Engineer: This site on FlaF, a flagellar protein from a Rhodospirillaceae bacterium, mixes greasy helical surface with charged side chains. How does a binder cover the one while accommodating the other? I start with an 84-residue minibinder.

Target: MKPDTSAYARAHAATLKGHPLESEALIRAARMLEQARTRPGDTKAFAEALDFNFKLWTVFQADVSDPASPLPLKLREELMSLSLYMDRSIRSLLREFDDKILQGMIDVNRTLASETGRANHSIDRSAGSGLEL

Starting binder: MIKKLDKKRKKKLRKKLLKEFKEIIKEAKEAIKNKKKLPPEFVKLEVKILRVRFKRLAILAFSAGINDVEEIIKLGKKLIKELR

Structure prediction before any mutation:
């Protein structure tokens, strides 16, 4: 048993990126944008999708801006950069619809959700030689 | 000497804050002009976003002891209220 690995395990368990609730929120954020895209005349659905994404990414931005954040610095910088991108995208879409910008927002949410989901599966599953059960 | 260094950084921060406040003013005026042309739910969301940005900038100005932006802050509050 290595003492240094227990410190990393505790830090990893405390991070936000492995939290199942946040992965679900990112999936929902992407799904709401997808559904709004398929209903182009439903401005209420589109505004709701943008508002959900605004709220979600405002929370992420606040978390990574907190000096007491337990997240690694590199992850905080990446999430901040993504939050600024999402903010610009929301403002642009409120002024003029652009399918490429909308697709970019969907991709960011899906990619980040996949990264958090993959991290959870890696924790739950042993490497290729894992045989417990 | 620390006071002089703070004074120089404060002046630079004031210039950045004024630029950001002017951008919020511009966005608010554009939203007011286009209010009737946009879906009501888009206007509501824009008001929400502008209020968040404005609040953060006002807090930063007050925490940094920058007092000579009060008139632009009053204008911003008026425009956001008018937009709602």
């Amino acid at each position: 048993m290595k003492p240094d690995t227990s410190a990393y395990a505790r830090a990893h368990a405390a991070t936000l990126k492995g939290h199942p609730l946040e992965s679900e929120a990112l999936i929902r954020a992407a799904r709401m944008l997808e559904q709004a895209r398929t209903r182009p005349g439903d401005t209420k659905a589109f505004a709701e999708a943008l508002d959900f994404n605004f709220k979600l990414w405002t929370v992420f931005q606040a978390d990574v801006s907190d000096p007491a954040s337990p997240l690694p610095l590199k992850l905080r910088e990446e999430l901040m950069s993504l939050s600024l991108y999402m903010d610009r995208s929301i403002r642009s879409l409120l002024r003029e619809f652009d399918d490429k910008i909308l697709q970019g927002m969907i991709d960011v949410n899906r990619t980040l959700a996949s990264e958090t989901g993959r991290a959870n599966h890696s924790i739950d599953r042993s490497a290729g030689s894992g045989l417990e059960l | 000497m620390i006071k002089k260094l703070d004074k120089k950084r404060k002046k630079k921060l004031r210039k950045k804050l004024l630029k950001e406040f002017k951008e919020i003013i511009k966005e608010a005026k554009e939203a007011i002009k286009n209010k009737k042309k946009l879906p009501p739910e888009f206007v509501k969301l824009e008001v929400k976003i502008l209020r968040v940005r404005f609040k953060r900038l006002a807090i930063l100005a007050f925490s940094a002891g920058i007092n000579d932006v009060e008139e632009i802050i009053k204008l911003g509050k008026k425009l956001i209220k008018e937009l709602r």

Analyst: Nobody has measured binding here; all the structures and effects come from computational prediction.

Engineer: The first mutant has R9→Q and R56→K. Binder R9 has no steady contact, while R56 hydrogen-bonds to target Q61. Does predicted binding go down?

Analyst: No, it goes up, and this mutant becomes the incumbent, the best design so far and the base for further edits. K56 keeps the hydrogen bond and Q9 makes no lasting contact, so the contacts don't explain the gain.

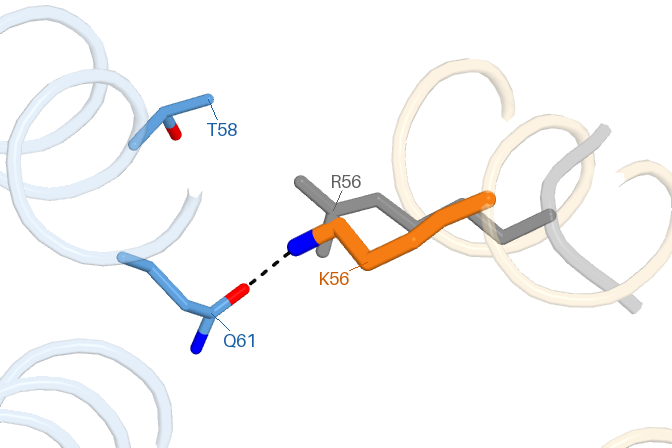
R56→K beside target T58 and Q61, with the old side chain gray, the new one orange and target residues blue. The close-ups each come from a single predicted structure, whose polar contacts are dashed; the discussion ignores those that don't recur across predictions.

Engineer: Consider E27→D, I49→V and R53→E. E27 forms a salt bridge with target R91, I49 packs against target F54 and R91, and R53 rests against R91 despite their like charges. Do the edits raise, lower or preserve predicted binding?

Analyst: They roughly preserve it, so the incumbent stays. D27 pairs with target R91 and R95, and V49 keeps its neighbours. E53 bridges to R91 but sits near the target's acidic D87, and binder K56 loses its hydrogen bond. Gains and losses may cancel.

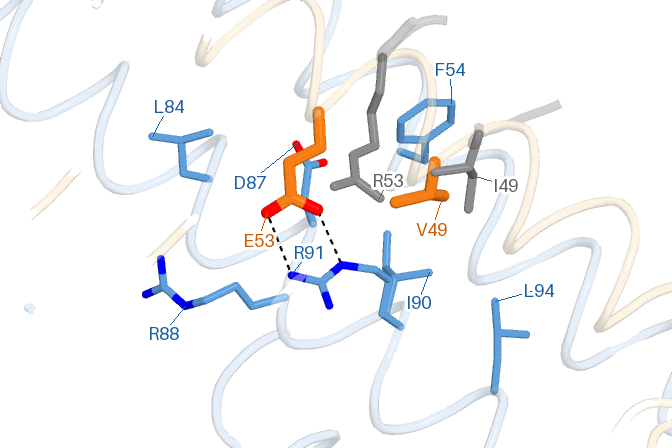
I49→V and R53→E among target F54, D87, R91 and L94.

Engineer: Next are F42→I, I49→V and V52→E. F42 lies against target T43, F46, A47 and L94, while I49 and V52 both touch target F54. Is this a poorer predicted binder than the incumbent?

Analyst: Yes, a poorer one. I42 no longer reaches target T43, V49 adds target L94, and E52 lies against target F54 and T58. Losing the broad ring or placing a charge beside F54 could each be costly.

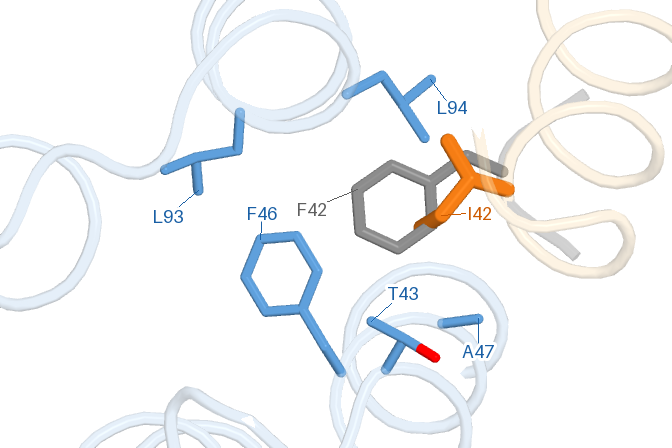
F42→I with target T43, F46, A47 and L94.

Engineer: L45 nestles against target L50, D51 and L94, and I49 against target F54 and R91. After L45→E and I49→V, does predicted binding fall?

Analyst: Yes, sharply, and no reliable bound arrangement emerges. V49 has already appeared in a mutant that holds level, so I suspect E45, which would put a negative charge between the target's leucines and beside its D51.

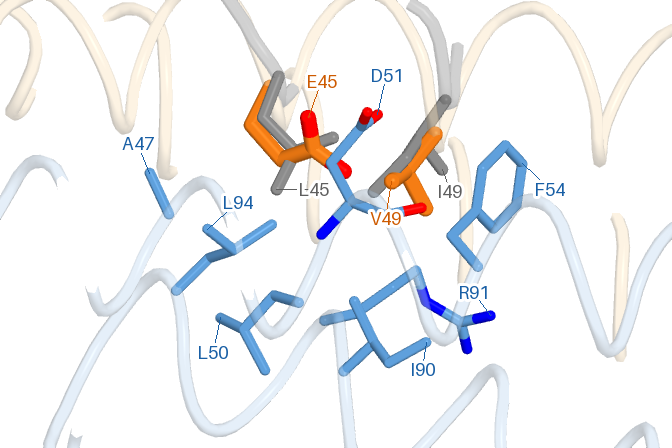
L45→E and I49→V near target L50, D51, F54 and L94.

Engineer: Take L45→F, in that same leucine-lined spot, with R53→K, where the arginine leans on target R91. Is binding predicted to rise, fall or hold?

Analyst: To fall a long way, with the binder's placement left uncertain. Lysine keeps the charge at 53, so the likelier problem is a rigid ring too bulky for position 45. Greasiness alone may not suffice there.

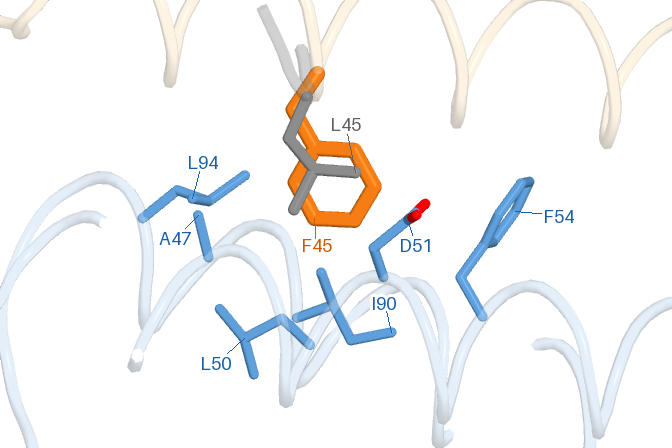
L45→F amid target A47, L50, D51 and L94.

Engineer: E23 only grazes target R91. K48 forms a salt bridge with target D51, touches F54 and sits near the like-charged K55. Is the E23→R, K48→Y mutant predicted to bind more poorly?

Analyst: Yes, more poorly. Y48 packs against target F54 and K55 but gives up the salt bridge, while R23 brings positive charge near target R91. Either could contribute.

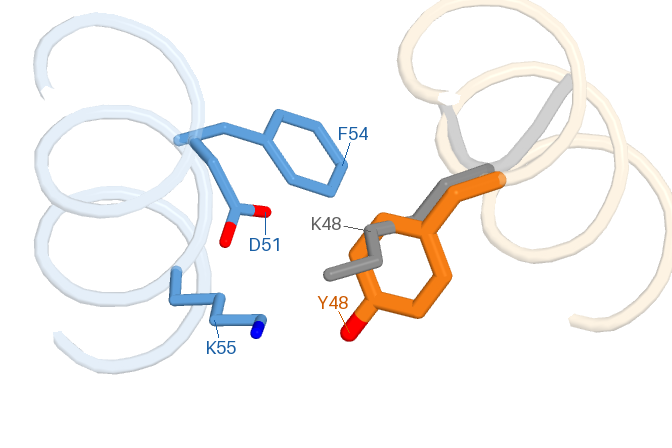
K48→Y beside target D51, F54 and K55.

Engineer: F42 covers target T43, F46, A47 and L94, and K56 hydrogen-bonds to target Q61. With F42→L and K56→H, does modelled binding drop?

Analyst: Yes, steeply. H56 keeps the hydrogen bond and adds target T58 and A62, but L42 holds only target A47 and L94. The binder shifts, and its P39 and E41 let go of target T43. The smaller side chain at 42 may leave that end poorly anchored.

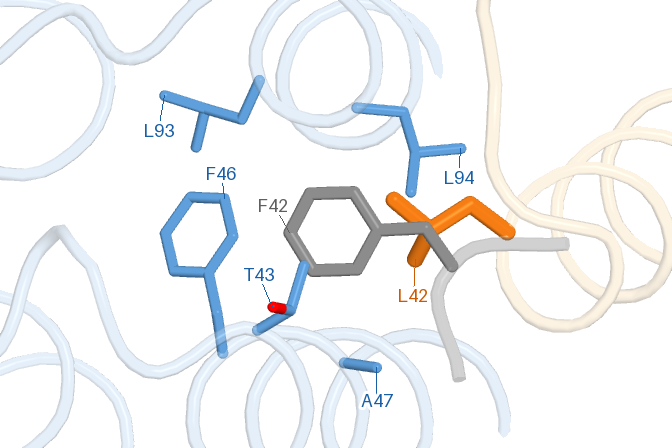
F42→L with target T43, F46, A47 and L94.

Engineer: Consider E23→A, E27→K and K56→E. E23 brushes target R91, E27 forms a salt bridge with it, and K56 bonds to target Q61. Do they raise, lower or preserve expected binding?

Analyst: They leave it about level, and the incumbent stands. A23 makes no steady contact, K27 lies against the like-charged target R91, and E56 hardly reaches the target. Binder R53 leaves R91 to touch target F54 and hydrogen-bond to T58, which may compensate. Neither lost bond looks indispensable.

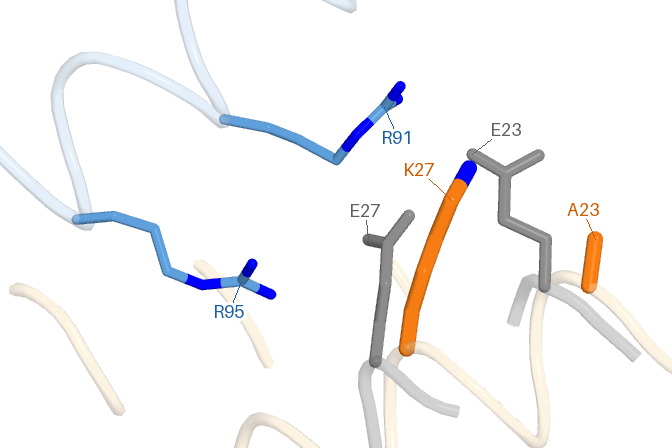
E27→K and E23→A near target R91 and R95.

Engineer: What about F42→D and K56→F, replacing the ring on the patch around target F46 and the hydrogen bond to target Q61? Is that a weaker predicted binder?

Analyst: Yes, far weaker, with no trustworthy docking. Burying aspartate on a largely nonpolar patch would cost it its surrounding water, a plausible cause, though F56 may contribute.

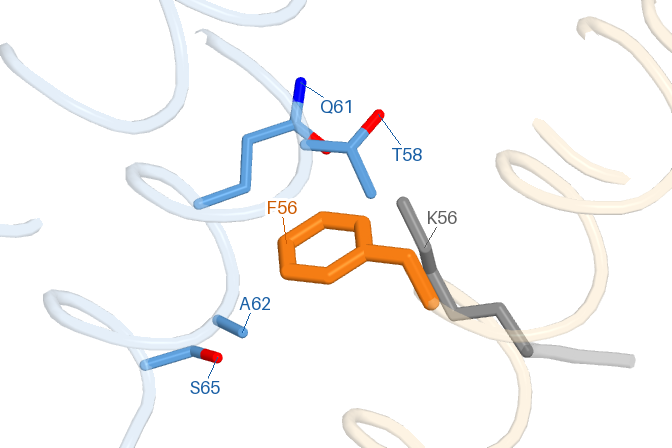
K56→F near target T58, Q61, A62 and S65.

Engineer: F42 and L45 both touch target L94, with F42 also covering target T43, F46 and A47, and L45 target L50 and D51. After F42→Y and L45→A, does predicted binding decline?

Analyst: Yes, greatly. Y42 keeps all the phenylalanine's partners, whereas A45 retains only L94. That points to alanine being too short to fill the leucine's place.

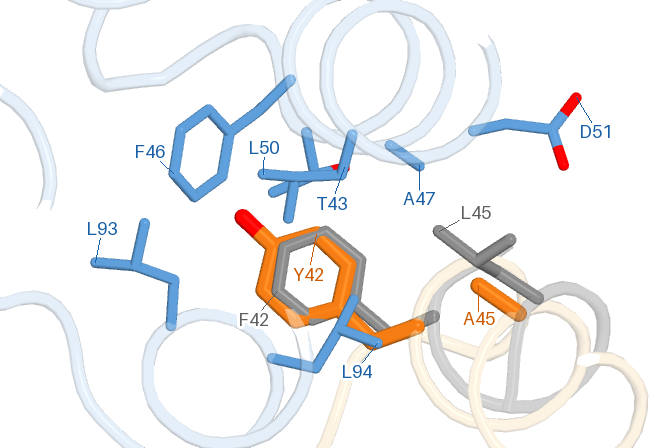
F42→Y and L45→A against target F46, L50, D51 and L94.

Engineer: Take E27→I, F42→Y and E46→K. E27 pairs with target R91, F42 sits on its patch, and binder E46 just brushes target L94. Does computed binding rise, fall or hold?

Analyst: It falls heavily, and no dependable complex forms in the model. Removing two acids and adding a lysine near the target's R91 and R95 may be unfavourable, but I can't separate the three edits.

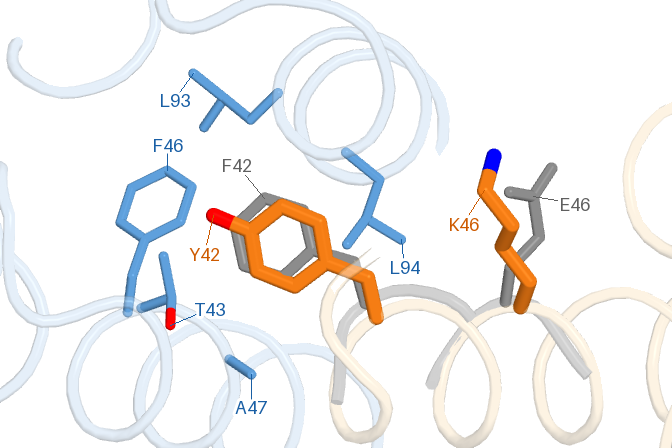
F42→Y and E46→K near target F46, A47 and L94.

Engineer: E41 hydrogen-bonds to target T43 and the backbone of K44, and packs on both and on A47. F42 covers the adjoining patch, and R53 touches target R91. Is the E41→T, F42→L, R53→Y mutant a poorer predicted binder?

Analyst: Yes, much poorer. T41 loses the hydrogen bonds, L42 loses target F46 and L94, and binder L45 slips off target L50. Y53 packs against target L84, D87 and R91, apparently too little to offset the loosened grip.

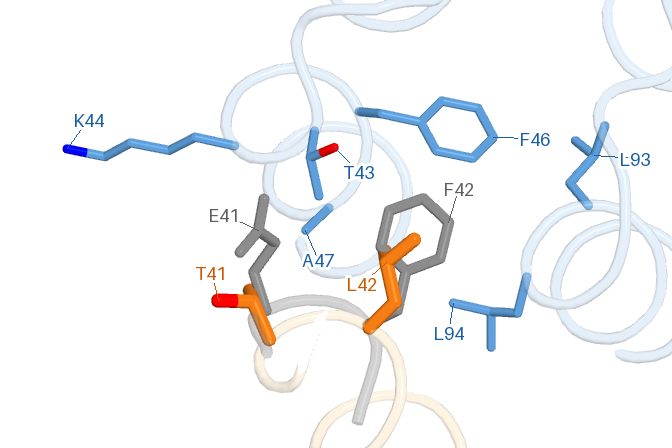
F42→L and E41→T beside target T43, K44, F46 and A47.

Engineer: E27 has its salt bridge to target R91, E30 has no stable contact, and E46 skims target L94. After E27→D, E30→H and E46→Q, does predicted binding go down?

Analyst: No, it goes up, and all three edits pass into the new incumbent. D27 pairs with target R95, and H30 packs against that arginine. Q46 rests on target L94 and hydrogen-bonds to its backbone; an amide can donate such a bond, which a charged glutamate cannot. Together they probably secure this edge, though no edit earns the credit alone.

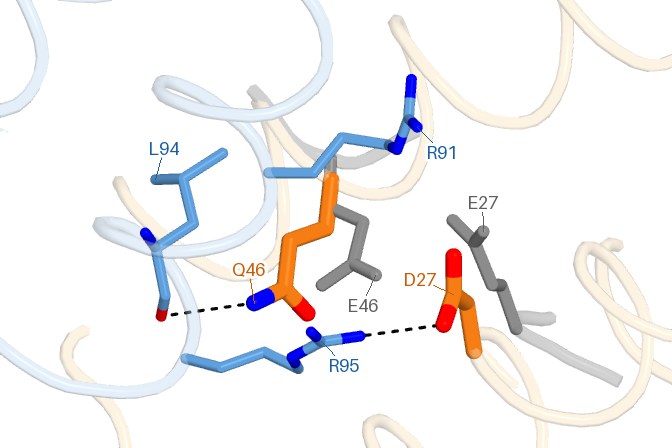
E27→D and E46→Q beside target R91, L94 and R95.

Engineer: Consider P39→H, F42→K and Q46→V. P39 rests on target T43, F42 on the patch around target F46, and Q46 bonds to the backbone of target L94. Do they raise, lower or preserve predicted binding?

Analyst: They lower it drastically, leaving no credible bound position. Lysine would bring charge onto the nonpolar patch, valine's side chain cannot hydrogen-bond, and losing proline may loosen the binder's loop. Any of these could matter.

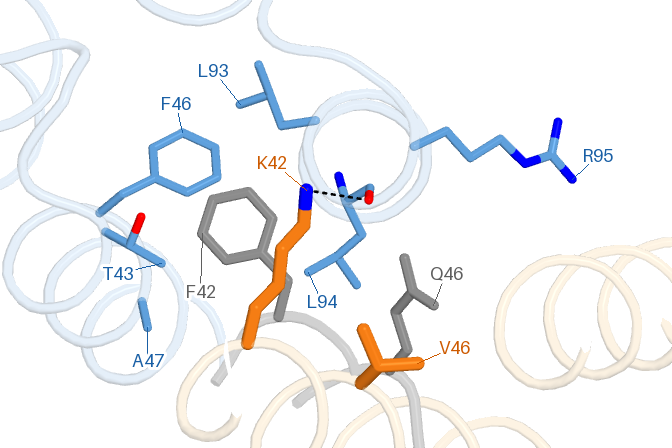
F42→K and Q46→V near target F46, L94 and R95.

Engineer: L38 lightly touches target L94 and R95, E41 bonds to target T43 and K44, and F42 fills its usual place. Is the L38→M, E41→Y, F42→N mutant expected to bind worse than the incumbent?

Analyst: Yes, worse. M38 grazes target L94, and Y41 packs on target T43 and K44 without the hydrogen bonds. N42 bonds to the backbone of L94 while binder Q46 loses that bond, and it abandons target T43, F46 and A47. The reduced coverage probably hurts.

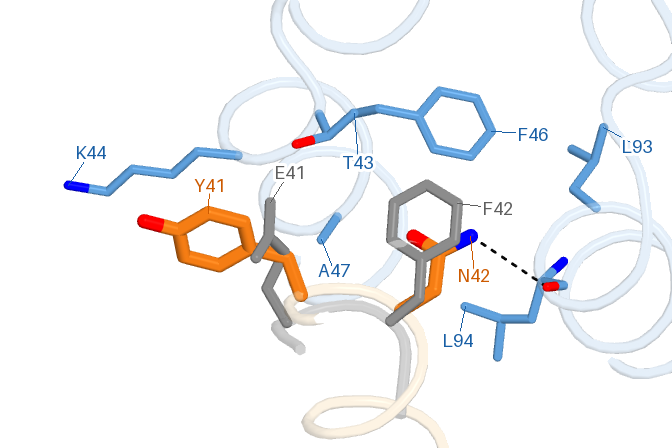
F42→N and E41→Y with target T43, K44, F46 and L94.

Engineer: Now F42→Y, K48→I and R53→V. F42 spans target T43, F46, A47 and L94, K48 pairs with target D51, and R53 abuts target R91. Does predicted binding drop?

Analyst: No, it stays about level, and the incumbent remains. Y42 keeps the same partners, so tyrosine seems acceptable, and its earlier losses more likely stem from the accompanying edits. I48 and V53 contribute little contact. Losing the D51 salt bridge may be offset by less crowding of positive charges and a new bridge from binder E20 to target R88.

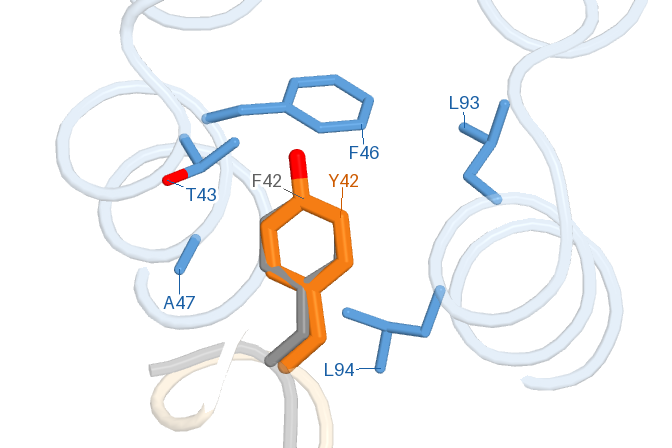
F42→Y against target T43, F46, A47 and L94.

Engineer: Which design is best overall?

Analyst: The one carrying R9→Q, E27→D, E30→H, E46→Q and R56→K. It is predicted to bind far better than the start, with a confidently modelled interface.

Final binder: MIKKLDKKQKKKLRKKLLKEFKEIIKDAKHAIKNKKKLPPEFVKLQVKILRVRFKKLAILAFSAGINDVEEIIKLGKKLIKELR

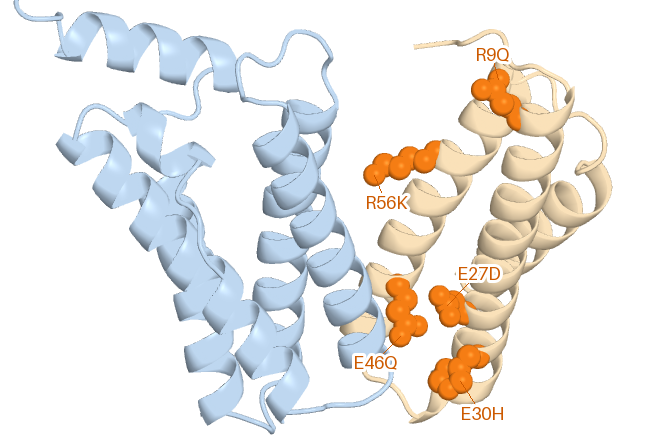
The whole final complex, with the target pale blue, the binder pale orange and side chains that differ from the start as orange spheres.

Engineer: So what does this target want from a binder?

Analyst: The predictions favor an aromatic ring at binder 42, over target T43, F46, A47 and L94, and leucine at 45, against target L50, D51 and L94. Binder I49 and V52 extend that nonpolar face over target F54. Around it they favor E41 hydrogen-bonding to target T43 and K44, Q46 reaching the backbone of target L94, and D27 with H30 at target R95. Binder positions 48, 53 and 56 look more flexible, with salt bridges alone a poor guide.

Every mutant combines edits, so these preferences are inferences. They argue against removing the hydrogen bonds at 41, putting a charged or smaller side chain at 42, and shrinking, enlarging or charging the leucine at 45.